# Side-chain replacements in a minibinder against an Smr domain-containing protein

The target was an Smr domain-containing protein from Myxococcota: MKSRRPVVSPEDQALFLAAVDGAQPLETRDRLPIPPPPPSPVRVAEPPPQVELVVEGDSKRYTARAPGVSRTQLSELRAGKLHTEATLDLHGQTVELGRQQLREFLLAHHKLGRRCVLVVHGRGTHSEHGAPLREAVFADLIGPLSGLVHAFATAAPSHGGEGATYILLRGPR

The starting design was a 65-residue minibinder: SLHEEWRALPPEEKDRRARRFLARYLEENRLDPREYTFRFVGDYLVLVNRDGDERWWVLAAVAAQ

Backbone model:
């Protein structure tokens, strides 16, 4: 839980929650809520040392796992049977920004001890440049970010298919 | 850049754009707005459900709407 927030009147808090919860128009004369301060887990943390992953599949549909991950665990991840606690939506981002954002996202959730997350990167089927964001995500998951990763797999169709990747995170150590 | 333009916006305008973006997202996915809250985290907009599950968008994507 955050230890400090900006002071917000009870009236402003209620308007904020009502607008999100009920899609109600804000009162025109009321002050807008002050956003909460950002959490810090994405700052200067370094990823753990890289590890080698066993990779299978092709450029559109892939799986990867650390040697200690069973094929059954990987199959459950691939089938979407593991609850994803957070989703990062990178669609429409440049490759450079998307790589930075992937790193920040994975570091944050790894530090929080979250197990499974989803990254939406797009398929690139309508892109002039193929699927460069997907390729960059894959490259970073098997490279500089591999120390955060227990396994990853192309998502099931219900969670974005070839446009998204499930990631099972290592525990914080 | 869209990042610099976003950062220059007054807080009330950031809030207004975030709410419009989220209202559209929730409607398109037939999700009940009463089941969600949101907050800003650095350069991200984060939608949170009652179970604490999060969906993160880059604020540049919000600004492009």
């Amino acid at each position: 839980m955050k230890s400090r927030r900006p002071v917000v009147s009870p009236e402003d808090q209620a308007l904020f929650l009502a607008a999100v919860d009920g899609a109600q128009p804000l009162e025109t004369r009321d002050r807008l809520p002050i956003p909460p301060p950002p959490p810090s887990p994405v700052r200067v943390a370094e990823p753990p040392p890289q590890v080698e992953l066993v990779v299978e599949g092709d450029s559109k549909r892939y799986t990867a796992r650390a040697p200690g991950v069973s094929r059954t665990q990987l199959s459950e991840l691939r089938a979407g049977k593991l609850h994803t606690e957070a989703t990062l939506d990178l669609h429409g981002q440049t490759v450079e920004l998307g790589r930075q954002q992937l790193r920040e996202f994975l570091l944050a959730h790894h530090k929080l001890g979250r197990r499974c997350v989803l990254v939406v990167h797009g398929r690139g089927t309508h892109s002039e440049h193929g699927a460069p964001l997907r390729e960059a995500v894959f490259a970073d998951l098997i490279g500089p970010l591999s120390g955060l990763v227990h396994a990853f797999a192309t998502a099931a169709p219900s969670h974005g298919g070839e446009g998204a990747t499930y990631i099972l995170l290592r525990g914080p150590r | 850049s869209l990042h610099e333009e976003w950062r220059a916006l007054p807080p009330e305008e950031k809030d207004r754009r975030a709410r419009r973006f989220l209202a559209r997202y929730l409607e398109e996915n037939r999700l009940d707005p009463r089941e969600y809250t949101f907050r800003f985290v650095g350069d991200y907009l984060v939608l949170v459900n009652r179970d604490g599950d999060e969906r993160w968008w880059v604020l540049a994507a919000v600004a492009a709407q």

The site combined a strand edge with a neighbouring helix. The binder's third strand paired, through the backbones of Glu54 and Trp56, with target Glu85, Thr87 and Asp89. Binder Tyr44 and Trp56 covered a surface formed by target Leu88, Gln101, Phe105 and His109, while binder Glu54 and Arg55 made salt bridges to target Arg114 and Asp89, respectively.

All structures here were computed, and the outcomes reflect predicted interface quality rather than measured affinity. Each round made one replacement in the parent sequence, the best design up to that point.

## Round 1: Tyr44Phe

Tyr44, on the binder's second strand, lay against target Leu88 and Gln101 and hydrogen-bonded to Glu104 and the Gln101 backbone. With phenylalanine, the modelled interface improved greatly, and the variant became the parent sequence.

Phe44 packed against all three target residues without those bonds. The pose shifted, bringing binder Arg34, Tyr36 and Thr37 to target Glu27, Leu26 and Gln24. The hydroxyl may have cost more to bury than its bonds repaid.

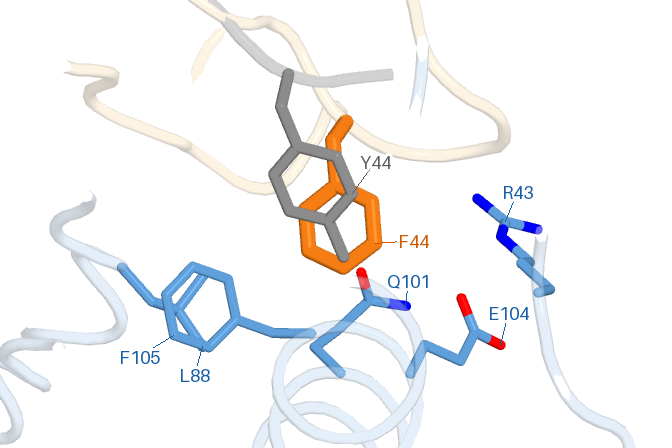
Tyr44Phe, with the old side chain gray, the new one orange and target residues, including Leu88, Gln101 and Glu104, blue. Here and below, any dashes link polar atoms that lie close in one sampled model; the description keeps to bonds found in a majority of the models.

## Round 2: Phe44Val

Valine replaced the binder ring that rested on target Leu88, Gln101 and Glu104. The predicted loss was large. No reliable pose emerged, so contacts could not be assigned, but a short, branched side chain probably could not span this surface.

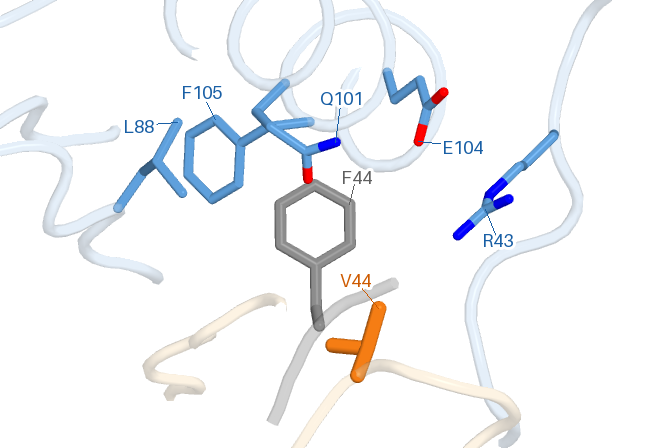
Phe44Val laid onto the parent's pose, beside target Leu88, Gln101 and Glu104.

## Round 3: Phe44Leu

Leucine took the same position against target Leu88, Gln101 and Glu104. Predicted affinity decreased sharply, and Phe44 stayed. Again the binder could not be placed with confidence. Both aromatic residues had supported a pose, which suggested a need for a broad, flat ring beyond hydrophobicity alone.

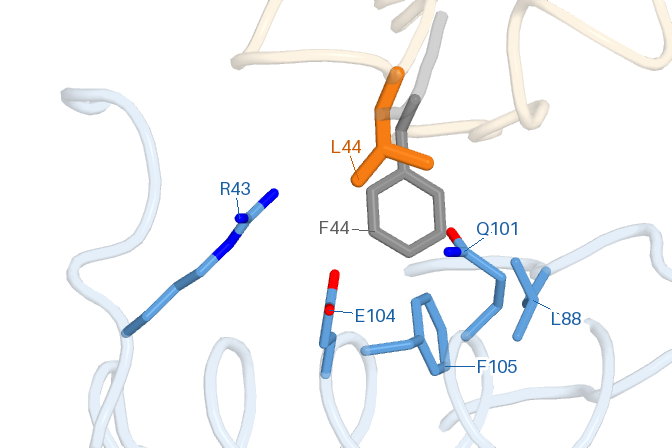
Phe44Leu laid onto the parent's pose, near target Leu88, Gln101 and Phe105.

## Round 4: Phe38Tyr

Phe38, on the binder's first strand, touched target Gln24 and Leu26 and shared a backbone hydrogen bond with Gln24. The modelled interface deteriorated with tyrosine, which was not kept.

Tyr38 made no lasting target contact, and binder Arg19 lost its bonds to the backbone of target Pro25 and Leu26. The added hydroxyl may have been poorly accommodated in this arrangement of the target loop.

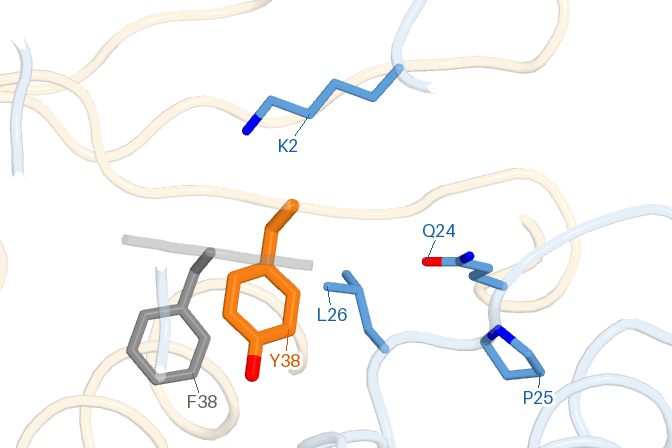
Phe38Tyr with target Gln24, Pro25 and Leu26.

## Round 5: Trp56Leu

Leucine replaced Trp56, which reached from the binder's pairing strand to target Leu88, Phe105 and His109. A large predicted loss followed, and tryptophan was retained.

Leu56 kept the same neighbours and backbone bonds, but the binder shifted, and its Arg19 and Leu22 lost contacts around target Leu26. The smaller side chain probably filled the space between strand and helix less completely than the indole had.

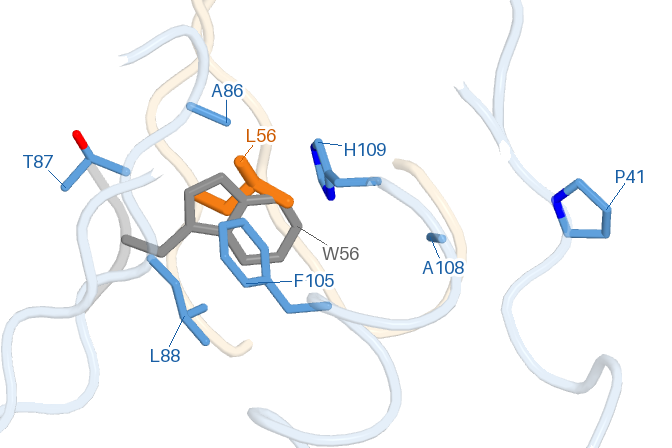
Trp56Leu among target Leu88, Phe105 and His109.

## Round 6: Arg34His

Arg34, in a binder loop, leaned on target Glu27. Histidine left predicted affinity essentially unchanged and was not adopted. His34 only grazed that glutamate, and binder Tyr36 lost its backbone bond to target Leu26, suggesting that these peripheral contacts contributed little.

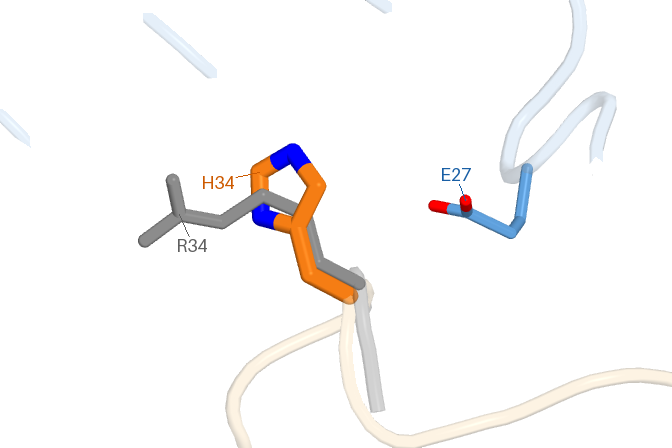
Arg34His near target Glu27, with the old binder laid onto the new pose.

## Round 7: Val58Ser

Val58, on the binder's third strand, contacted target Gln93, Leu97 and Gln101. Serine brought a predicted gain and entered the parent sequence.

Ser58 touched only Gln101 of these, but in the adjusted pose binder Trp57 gained a hydrogen bond to target Asp89. A small polar residue may have suited the glutamine-lined surface and let the strand settle, despite lost contacts with target Leu26 and Glu27.

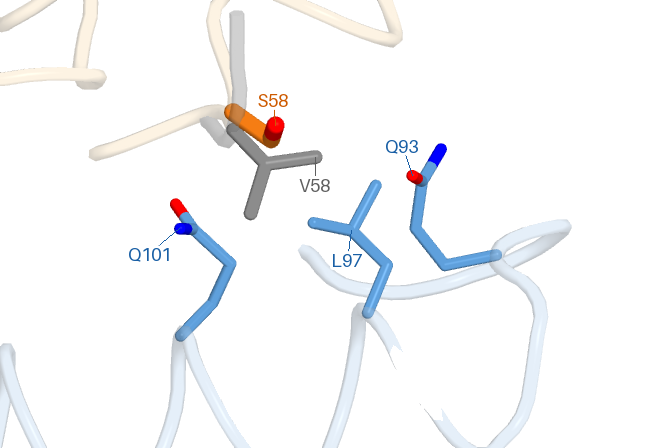
Val58Ser with target Gln93, Leu97 and Gln101, the old binder laid onto the new pose.

## Round 8: Leu31His

Histidine replaced Leu31, a binder loop residue with no regular target partner. The modelled interface was about as good as before, so the parent sequence stood. His31 also stayed clear of the target, and binder Arg19 and Leu22 regained contact with target Leu26 to no evident benefit.

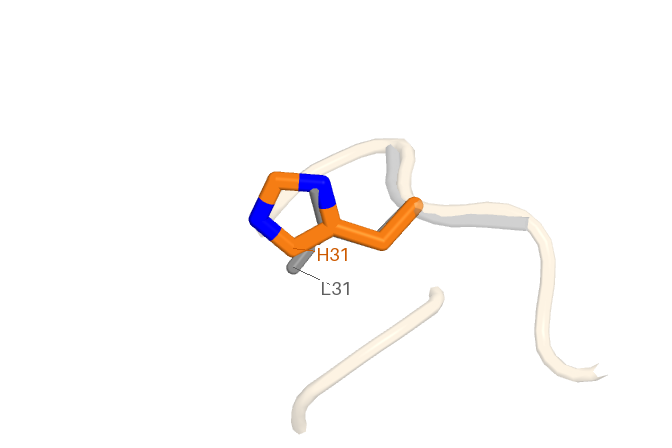
Leu31His, with the old binder laid onto the new pose and no target residue near enough to draw.

## Round 9: His3Leu

His3, on the binder's first helix, only brushed target Leu97 and Gln101. Predicted affinity increased with leucine, which was carried forward.

Leu3 packed against target Leu97, a nonpolar pairing that plausibly explained the gain. The accompanying shift may also have helped: binder Asp43 moved away from the like charge of target Glu104 and formed a backbone hydrogen bond to Gln101, although binder Trp57 lost its bond to target Asp89.

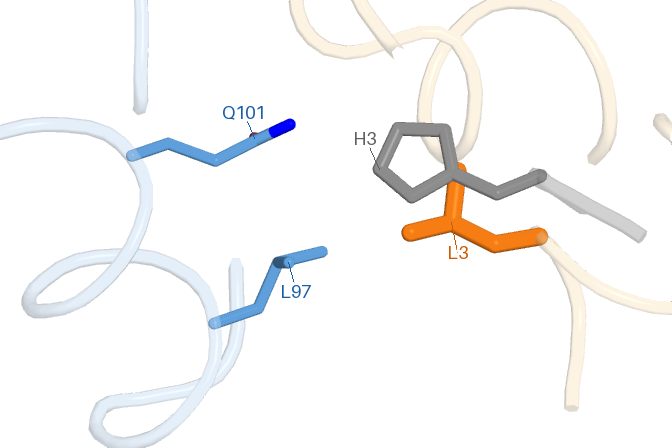
His3Leu beside target Leu97 and Gln101.

## Round 10: Gly52Asp

Gly52, on the binder's third strand, lay just within reach of target Glu85 and Arg114. Aspartate caused a large predicted loss and was set aside. No dependable pose remained. The added side chain might have strained a backbone shape suited to glycine, or been repelled by target Glu85.

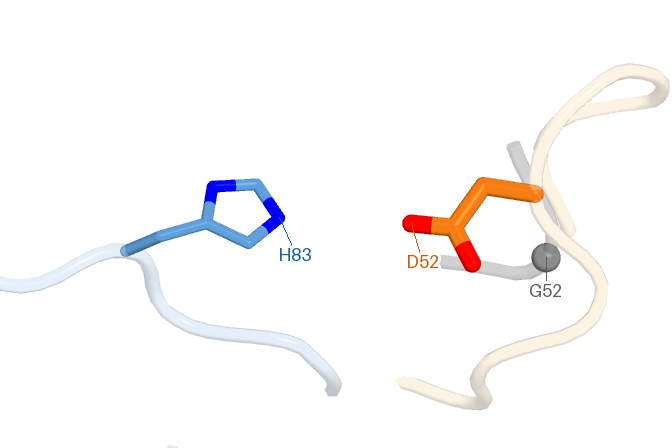
Gly52Asp laid onto the parent's pose, near target His83.

## Round 11: Phe38Trp

In the current parent sequence, binder Phe38 rested on target Val20. Tryptophan produced neither a predicted gain nor a loss, and phenylalanine stayed. Trp38 met target Leu26 instead. The loop seemed able to accommodate extra bulk, so tyrosine's earlier loss, in a different parent, was probably not a matter of size alone.

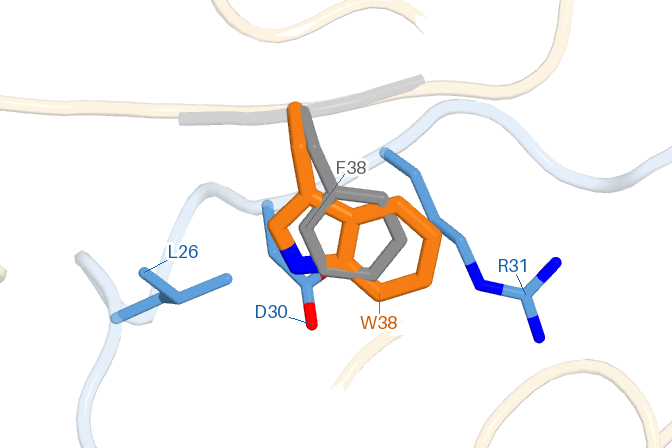
Phe38Trp with target Leu26, Asp30 and Arg31, the old binder laid onto the new pose.

## Round 12: Asp53Phe

Asp53, on the binder's third strand, hydrogen-bonded to target His83 and touched Glu85. Predicted affinity held level with phenylalanine, which was not kept. Phe53 lay against target His83 without the bond, while binder residues 36 to 38 gained contacts with target Gln24 and Leu26, possibly in compensation.

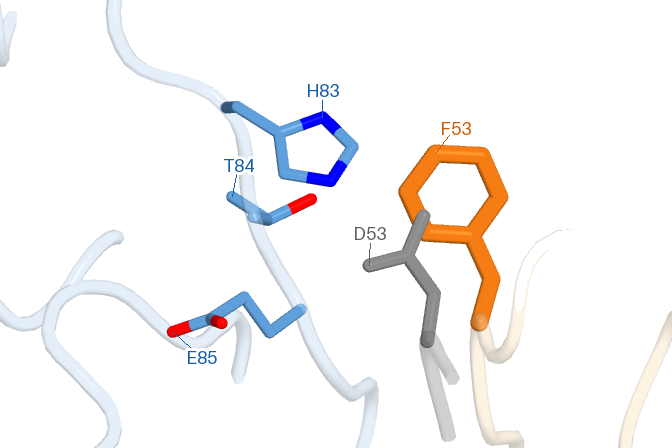
Asp53Phe beside target His83, Thr84 and Glu85.

## Round 13: Asp53Asn

Asparagine replaced the same binder aspartate next to target His83 and Glu85. The modelled interface neither improved nor deteriorated, and Asp53 remained. Asn53 preserved the hydrogen bond to target His83. Together, the two replacements suggested that the negative charge was dispensable.

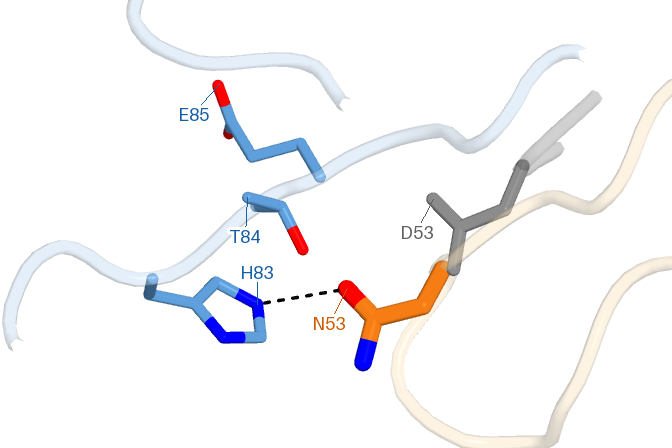
Asp53Asn with target His83, Thr84 and Glu85.

## Round 14: Arg50Ile

Arg50 occupied a binder loop and had no persistent target contact. Isoleucine made no appreciable difference to predicted affinity and was not adopted. Ile50 skimmed target Val8 and Phe16, probably too lightly to bury much nonpolar surface.

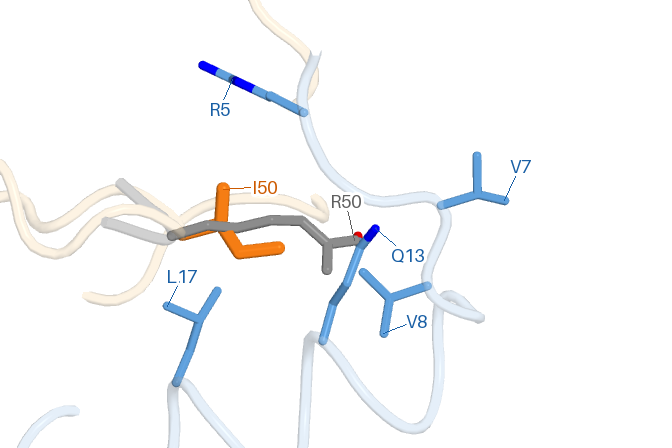
Arg50Ile near target Val7, Val8 and Leu17.

## Round 15: Leu22Pro

Proline replaced Leu22, on the binder's second helix, which no longer touched the target consistently. The modelled interface deteriorated severely, so leucine stayed. Pro22 made no stable contact either, yet the binder adopted a different pose. Lacking an amide hydrogen, proline probably disrupted the helix and the fold it supported.

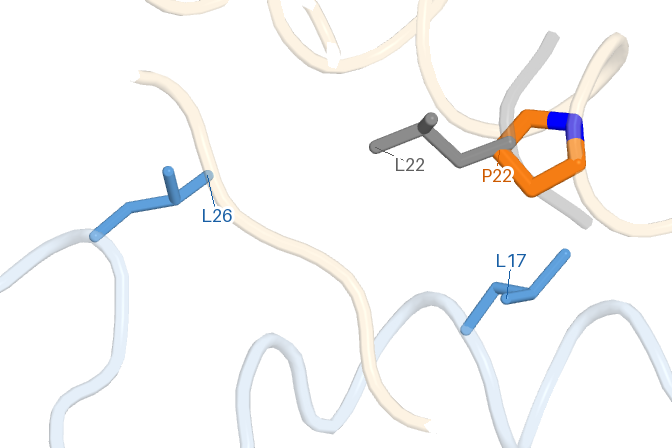
Leu22Pro with target Leu17 and Leu26.

## Round 16: Leu47Met

Leu47, on the binder's second strand, lacked a steady target partner. With methionine, predicted affinity was much the same, and the parent sequence was retained. Met47 reached target Leu26, but this contact apparently added little.

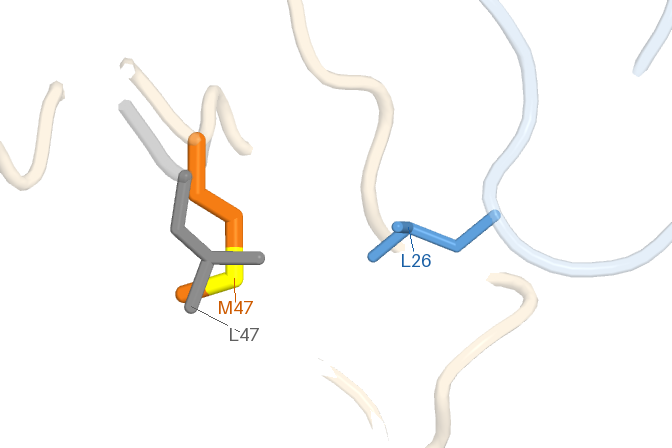
Leu47Met beside target Leu26.

## The resulting design

The best design combined Tyr44Phe, Val58Ser and His3Leu, giving a confidently modelled interface and a large predicted gain over the start.

Its sequence was: SLLEEWRALPPEEKDRRARRFLARYLEENRLDPREYTFRFVGDFLVLVNRDGDERWWSLAAVAAQ

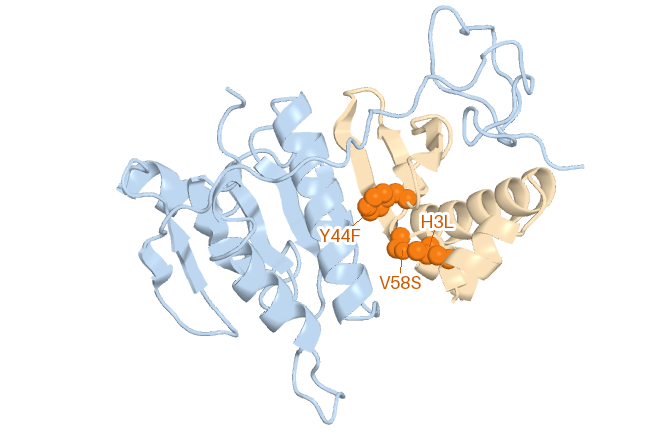
The final complex, with the target pale blue, the binder pale orange and the side chains from His3Leu, Tyr44Phe and Val58Ser as orange spheres.

## What the target wants from a binder

The predictions favored a binder strand paired with target Glu85 to Asp89, with two aromatic side chains beside it: Phe44 against target Leu88, Gln101 and Glu104, and Trp56 against target Leu88, Phe105 and His109. The salt bridges of binder Glu54 and Arg55 were present in the final model but were never tested by replacement. Along the target helix, the models preferred a nonpolar binder Leu3 on target Leu97 and a small, polar Ser58, which in the final pose hydrogen-bonded to target Gln101.

Binder positions 31, 34, 47, 50 and 53 tolerated the replacements tried, and extra contacts around target Leu26 brought no consistent predicted gain. The predictions disfavored smaller aliphatic residues at binder positions 44 and 56, a ring hydroxyl at 38 or 44, aspartate in place of Gly52, and proline at helical position 22.